Researcher: The target is a YbaB/EbfC family DNA-binding protein from Nonomuraea deserti: MAVSEPDAAIGRLESLTGTGESPGGRARAVVSAGGLVEEISLGPRAMRMTSQELTAEVLAAVEGARTDERRKAQQVMSEALGEAIAPDELDPDKVAARLARMLASVEALRPSGQV

The starting antibody Fv, with heavy (HC) and light (LC) chains each numbered sequentially, is: VH: QVQLQESGPGLVKPSETLSLTCTVSGGLISNPLEYWGWIRQPPGKGLEWIGSIDHRGSTDYNPSLKSRVTISVDTSKNQFSLKMNSMTAADTAVYYCAREPTLTIRGGRLLDAELFDYWGQGTLVTVSS VL: QSALTQPPSVSGAPGQRVAISCTGSSANIGAGRGVHWYQQLPRTAPKLLIYGNSNRPSGVPDRFSGSQSGTSASLVITGLQPEDEADYFCQSYDSSLKALVFGTGTKVTVL

Backbone model:
């Protein structure tokens, strides 16, 4: 049962970003909706890392950013659906499928078929 | 725009400890991937990097000074500080605080790291009895 | 001795070209470390002038240029003006010293 407009929820989800910092504090990432990487930032000591260290820092920052985006998406979806959303339901593919089903339900109820 | 301001006593007795604070405005020390550094300049001479710190308290010290230097950060006050033990006349200098900026990979190069883009005005510290 | 060496002074008349060398080693500039340049006007703090060998921050005139080759770097000022009279310092990272290091400094005098 929806408690808010589906279009408003989609707009909030599309504008979300997640941010993450590596545990070593030497890399940061920004991801957009669906976990797409938008930005990688490195600390001033980046050239002192080995390639293995740099890779580990960047991957950890990206994973942290994706976790943060999923957490924010969970909050938006919980508010829009009026119910708690389990963390595993925040998979981008699952979230997209759930939104697609919700939009299809709303469209089937509208008199105009402009879509 | 980021601004830095040093504060602390201008006179220190020999063998005592220097304590300086840098207050940051127009920016946040809590931002990740930035370092905040201390540099000194004896009157009429060149520049010497003392050390740097990030928001997590991770420090990087000049090995020539490391045994007597402590740098700390207080993100709630947007400040970082320098303590230097066992001061001598050779430590008389203008002390600057400065920012080491992050490198963002959208157009930046790794060569654009380990530099100081914003500096405080400096404070003269004289070591004298 | 200093890891980055600069001439103590250079001079030029207004409108002329001056060049400031920064001589390093295989432990700093020769290892591909970026070279940055600072201008210190009389009685002021240093100001970033050139970074990453050749990039100018916003507000720095294009008459200032930097380059790097081998273990050395160079700052060039063309069209020298009276306000360019200052001390100039290069800076890089030295892996042997494990420190950020500044050059010995060069005083530019405008005749």
């Amino acid at each position: 049962m929806a408690v808010s407009e589906p279009d408003a929820a989609i707009g909030r989800l599309e504008s979300l970003t997640g941010t993450g910092e590596s545990p070593g504090g030497r890399a940061r990432a920004v991801v957009s909706a669906g976990g797409l990487v938008e930005e990688i930032s490195l600390g001033p000591r980046a050239m002192r890392m080995t390639s293995q260290e740099l890779t580990a820092e960047v991957l950890a920052a990206v994973e942290g950013a994706r976790t943060d985006e999923r957490r924010k998406a969970q909050q938006v979806m919980s508010e829009a659906l009026g119910e708690a959303i389990a963390p595993d339901e925040l998979d981008p593919d699952k979230v997209a499928a759930r939104l697609a089903r919700m939009l299809a339900s709303v469209e089937a109820l509208r008199p105009s078929g402009q879509v | 725009q980021v601004q830095l301001q040093e504060s602390g006593p201008g006179l220190v007795k020999p063998s005592e400890t220097l304590s300086l604070t840098c207050t940051v405005s127009g920016g946040l020390i809590s931002n990740p991937l930035e370092y905040w550094g201390w540099i000194r300049q004896p009157p009429g001479k060149g520049l010497e990097w003392i050390g740097s710190i990030d928001h997590r308290g991770s420090t990087d010290y000049n090995p020539s000074l490391k045994s007597r230097v402590t740098i700390s950060v207080d993100t709630s006050k947007n400040q970082f500080s320098l303590k230097m033990n066992s001061m001598t006349a050779a430590d008389t200098a203008v002390y600057y605080c400065a920012r080491e900026p992050t490198l963002t990979i959208r157009g930046g190069r790794l060569l654009d790291a380990e530099l100081f883009d914003y500096w405080g005005q400096g404070t003269l510290v004289t070591v004298s009895s | 001795q200093s890891a980055l060496t600069q001439p103590p002074s250079v001079s030029g008349a207004p409108g002329q070209r001056v060049a400031i060398s920064c001589t390093g080693s295989s432990a700093n500039i020769g290892a591909g470390r970026g070279v940055h340049w600072y201008q210190q006007l009389p009685r002021t703090a240093p100001k970033l002038l050139i970074y990453g060998n050749s990039n100018r921050p916003s507000g720095v005139p294009d008459r200032f240029s930097g380059s790097q080759s081998g273990t050395s770097a160079s700052l060039v000022i063309t069209g020298l003006q009276p306000e360019d009279e200052a001390d100039y310092f290069c800076q890089s990272y030295d892996s042997s010293l494990k420190a950020l290091v500044f050059g010995t400094g060069t005083k530019v005098t405008v005749l």

Modeller: Every structure and outcome here is computed, not measured.

Researcher: The first trial makes HC Leu33→Gly, Arg56→Lys and Glu114→Asp. Leu33 rests against target residues 26–28 and 41–43, Arg56 hydrogen-bonds to the target's Ser22 and Pro23 backbone, and Glu114 pairs with its Arg45 and Arg48. Does this cost binding?

Modeller: Yes, predicted binding falls, and no reliable pose emerges. Glycine removes a broad packing surface and the other substitutions shorten charged side chains, so any could contribute.

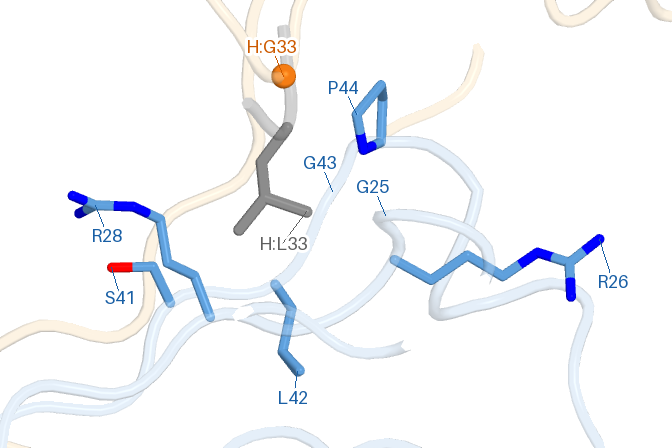
HC Leu33→Gly near target Arg26, Arg28 and Ser41, with old side chains gray, new ones orange and target residues blue. The close-ups each come from a single predicted structure, whose polar contacts are dashed; the discussion ignores those that don't recur across predictions.

Researcher: Next come HC Pro32→Trp, HC Asp60→Val and LC Arg33→Leu. These respectively touch target Glu21, pair with Arg45 and Arg48, and hydrogen-bond to Met47's backbone. What is the consequence?

Modeller: Predicted binding weakens, with the pose uncertain. Losing an acid beside two arginines is one plausible cause. The starting design stays.

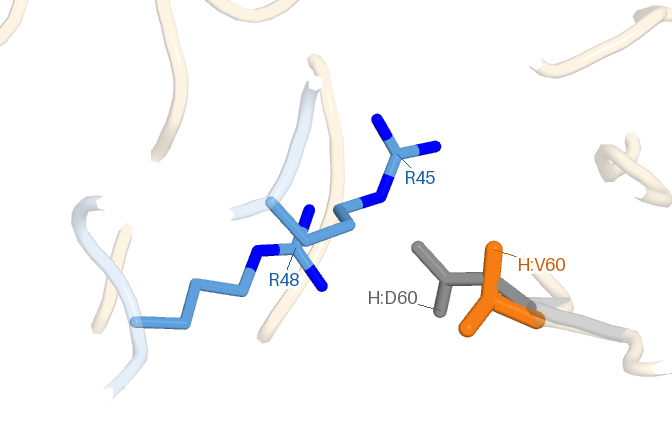
HC Asp60→Val overlaid on the earlier pose, with target Arg45 and Arg48.

Researcher: Take HC Tyr35→Asp, Thr102→Glu and Thr104→Val. Tyr35 lies against target Pro44 and Arg45, Thr102 hydrogen-bonds to Leu42's backbone, and Thr104 contacts Glu39 and Ser41. Do they favour binding?

Modeller: They do in the prediction, making this the working design. Asp35 forms a salt bridge with target Arg45, which loses those to HC Asp60, Glu100 and Glu114. Glu102 pairs with target Arg28, and Val104 keeps the Glu39 contact. Better-placed acids may explain the gain.

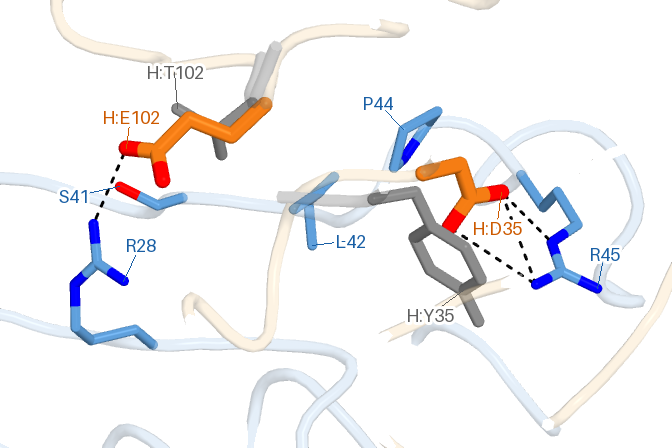
HC Tyr35→Asp and Thr102→Glu with target Arg28, Pro44 and Arg45.

Researcher: How would you label HC Asp54→Pro, Asp60→Leu and Glu114→Val? Asp54 pairs with target Arg45, the other two with Arg48.

Modeller: Strongly detrimental, as predicted, with no dependable pose. Stripping three acids probably leaves those arginines short of partners, and proline may distort CDR-H2.

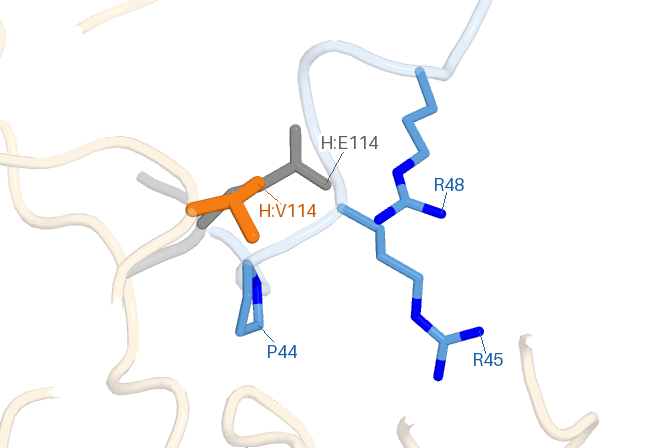
HC Glu114→Val overlaid on the earlier pose, with target Pro44, Arg45 and Arg48.

Researcher: Do HC Leu33→Gln, HC Ser58→Phe and LC Tyr93→Trp cost anything? Leu33 holds its broad patch, Ser58's backbone hydrogen-bonds to target Arg45, and Tyr93 leans on Arg48.

Modeller: Yes, the model expects weaker binding and cannot place the antibody confidently. Polar glutamine may suit the leucine's patch poorly, or phenylalanine may crowd Arg45.

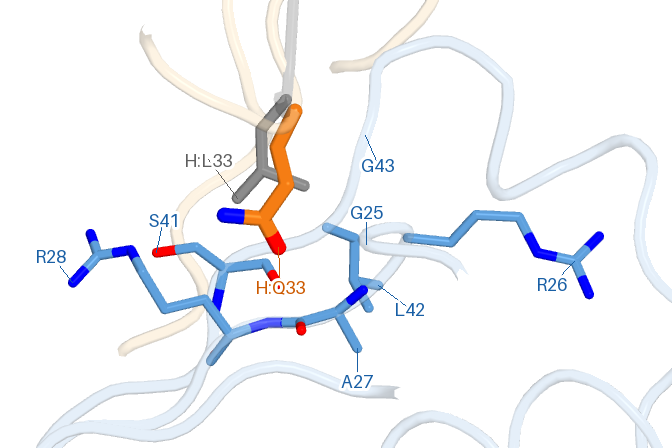
HC Leu33→Gln with target Ala27, Arg28 and Leu42.

Researcher: What follows from HC Pro32→Ile and Glu114→Thr? Pro32 grazes target Glu21 and Gly25, while Glu114 contacts Pro44 and pairs with Arg48.

Modeller: Weaker predicted binding, without a settled pose. Threonine cannot make that salt bridge, though replacing proline may also alter CDR-H1.

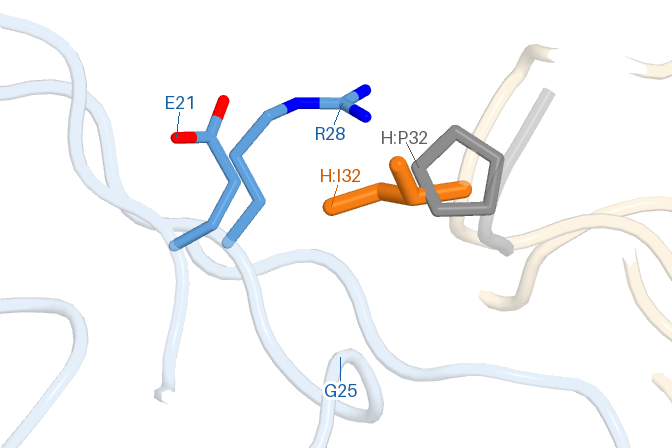
HC Pro32→Ile with target Glu21, Gly25 and Arg28.

Researcher: Do HC Asp60→Glu and Leu103→Val favour binding or disfavour it? Asp60 touches target Arg45 and pairs with Arg48, and Leu103 bonds backbone to backbone with Leu42.

Modeller: Neither, the prediction suggests, so the working design stands. Glu60 loses the salt bridge, while HC Ser58 gains a hydrogen bond to Arg45, perhaps compensating. Val103 keeps the backbone bond, which needs no particular side chain.

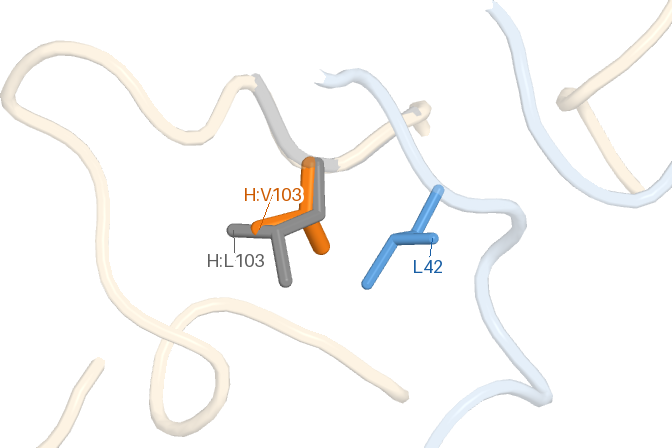
HC Leu103→Val with target Leu42, the old binder overlaid on the new pose.

Researcher: Choose a label for HC Leu33→Lys, Glu100→Phe and Ala113→Phe. Leu33 covers its usual patch, Glu100 sits against target Pro44, and Ala113 just reaches it.

Modeller: Detrimental by a large predicted margin, with no trustworthy pose. Lysine brings positive charge near target Arg26 and Arg28, and two phenylalanines may overcrowd Pro44.

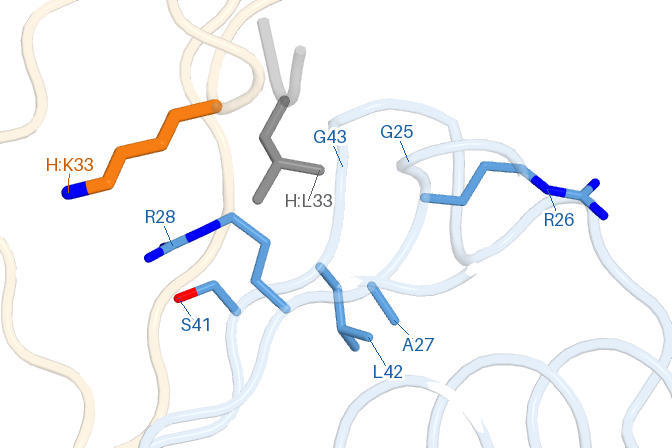
HC Leu33→Lys with target Arg26, Arg28 and Leu42.

Researcher: Is there a cost to HC Ala113→Thr and Glu114→Asp? Both touch target Pro44, Ala113 only lightly, and Glu114 pairs with Arg48.

Modeller: Yes, computed binding drops. Asp114 keeps the salt bridge and adds a backbone bond to Pro44, but packs less, and LC Arg33 loses its packing against target Met47. Thr113 adds little contact. Charge alone may be insufficient at 114.

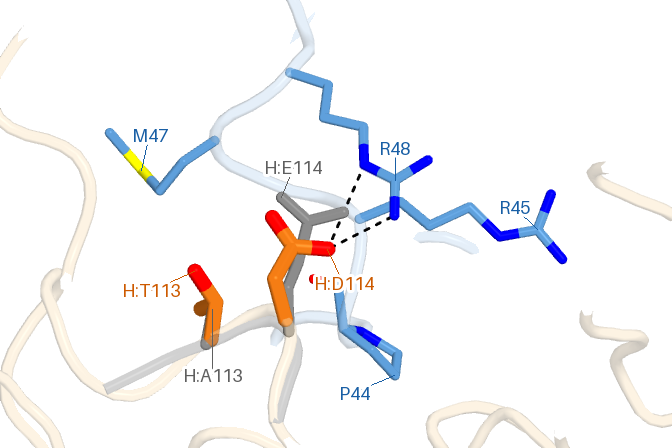
HC Ala113→Thr and Glu114→Asp with target Pro44, Met47 and Arg48, the old binder overlaid on the new pose.

Researcher: What do HC Leu115→Gly and LC Tyr93→Trp do? Leu115 has no consistent target contact, and Tyr93 lies against target Arg48.

Modeller: Predicted binding strengthens, and both enter the working design. Trp93 offers Arg48 a larger aromatic face, while Gly115 may act through loop shape. HC Arg56 gains a salt bridge to target Glu21, although HC Ile105 and Leu110 lose packing. Trp93 also appeared in the unfavourable fifth trial, so its own contribution is uncertain.

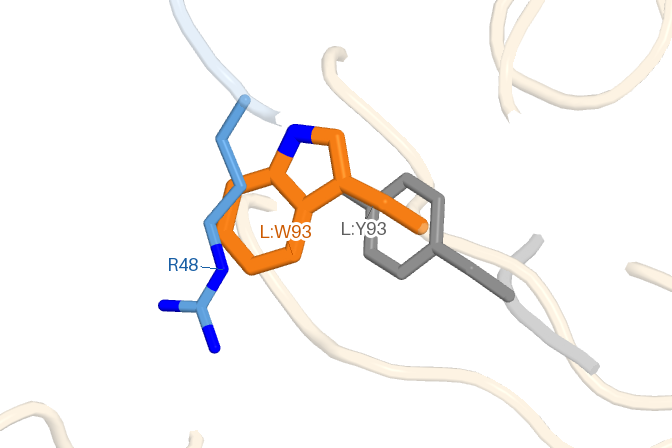
LC Tyr93→Trp with target Arg48.

Researcher: Now HC Pro32→Ser and Asp60→Glu. Pro32 skims target Glu21, and Asp60 pairs with Arg48. Favourable or unfavourable?

Modeller: Favourable in the model, and both carry forward. Glu60 keeps Arg48 and also packs against Arg45. Ser32 only brushes target Arg28, but HC Asn31 and His55 gain hydrogen bonds to Arg28 and Glu21 respectively. Since Glu60 featured in a neutral trial, a more flexible CDR-H1 may matter.

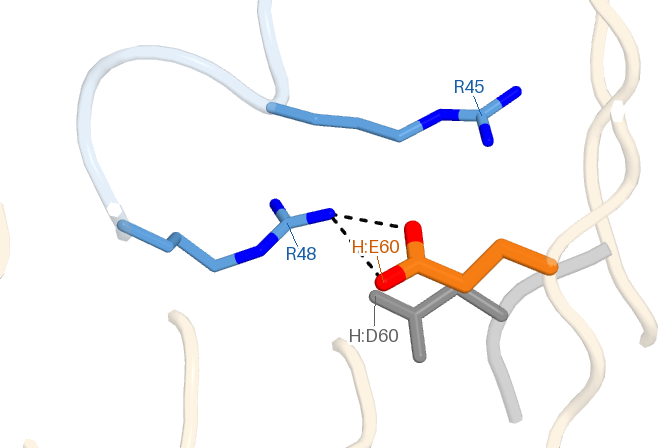
HC Asp60→Glu with target Arg45 and Arg48.

Researcher: Which label fits HC Glu34→Asp, HC Val104→Ile and LC Arg33→Tyr? Val104 rests on target Glu39, Glu34 grazes Pro44, and Arg33 grazes Met47 and Arg48.

Modeller: Beneficial, by prediction, and all three join the working design. The contacts change too little to explain it. Isoleucine may cover Glu39 better, and tyrosine removes a positive charge near Arg48.

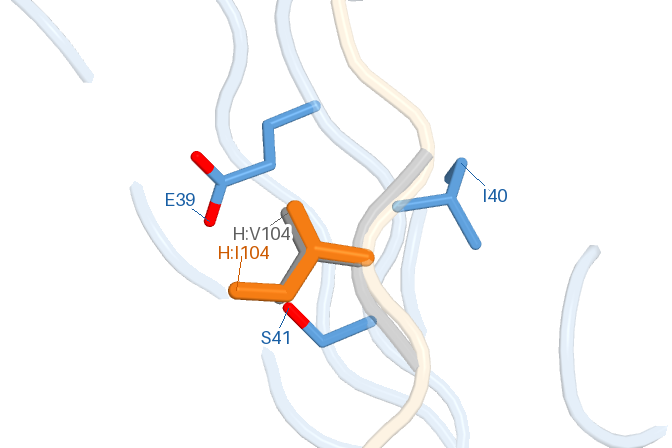
HC Val104→Ile with target Glu39, Ile40 and Ser41.

Researcher: Do HC Ser58→Ala, Thr59→Gln and Glu100→Gln cost anything? Ser58 hydrogen-bonds to target Arg45 through backbone and side chain, Thr59 brushes it, and Glu100 contacts Pro44.

Modeller: Predicted binding holds, and the working design is unchanged. Ala58 keeps the backbone bond, and both glutamines keep their predecessors' contacts. The hydroxyl at 58 and charge at 100 seem dispensable here.

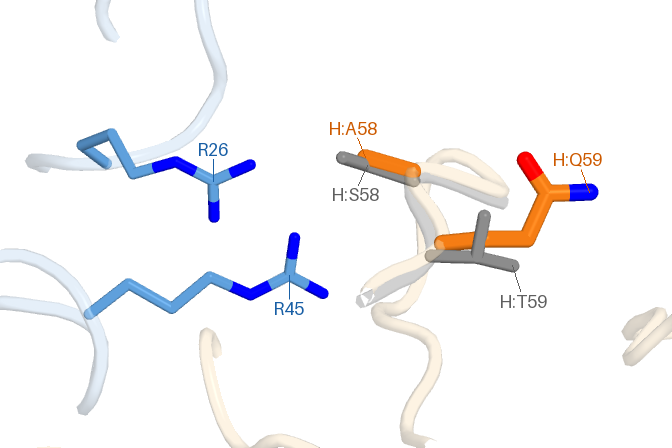
HC Ser58→Ala and Thr59→Gln with target Arg26 and Arg45.

Researcher: What results from HC Asp35→Tyr, Asp54→Gly and Ile105→Val? Asp35 pairs with target Arg45, Asp54 now only skims it, and Ile105 bonds to Ile40's backbone.

Modeller: Predicted binding becomes much weaker. Val105 keeps its backbone bond and Tyr35 still packs, but Asp35's salt bridge, Asp54's contact and HC Ser58's hydrogen bonds to Arg45 disappear. HC Glu100 pairs with Arg45 instead, apparently a poor replacement for that network.

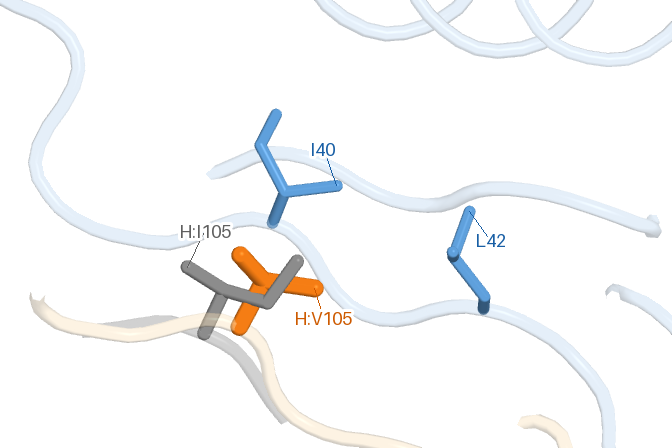
HC Ile105→Val with target Ile40 and Leu42.

Researcher: Which design is best overall?

Modeller: The one from the twelfth trial, predicted to bind far better than the start, with a confidently modelled interface: VH: QVQLQESGPGLVKPSETLSLTCTVSGGLISNSLDDWGWIRQPPGKGLEWIGSIDHRGSTEYNPSLKSRVTISVDTSKNQFSLKMNSMTAADTAVYYCAREPELIIRGGRLLDAEGFDYWGQGTLVTVSS VL: QSALTQPPSVSGAPGQRVAISCTGSSANIGAGYGVHWYQQLPRTAPKLLIYGNSNRPSGVPDRFSGSQSGTSASLVITGLQPEDEADYFCQSWDSSLKALVFGTGTKVTVL

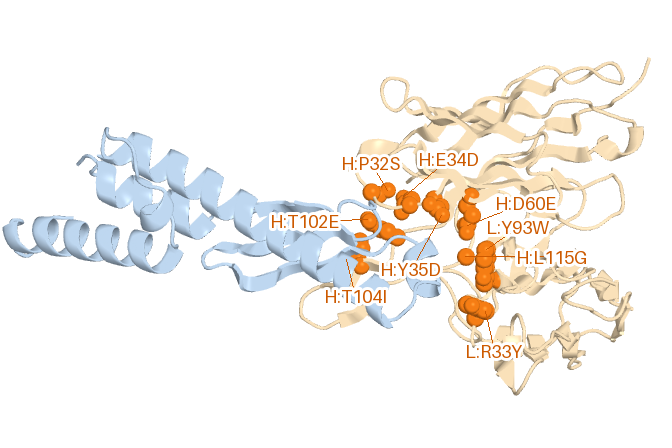
The final complex, with target pale blue, binder pale orange and side chains that differ from the start as orange spheres.

Researcher: What does this target want from a binder?

Modeller: The predictions favour acids around its Arg45 and Arg48, particularly HC Asp35 and an acid at HC 60, with an aromatic at LC 93 against Arg48. They favour retaining HC Glu114 and hydrophobic HC Leu33, since every trial replacing either fares worse.

At target residues 39–42, the best design uses backbone bonds from HC 103 and 105, a branched hydrophobic side chain at HC 104, and HC Arg106 paired with Glu39. HC His55 and Arg56 hold target Glu21.

The predictions argue against stripping acids from around the arginines, putting positive charge at HC 33, or crowding target Pro44. Because substitutions always come in groups, these single-position preferences remain inferences.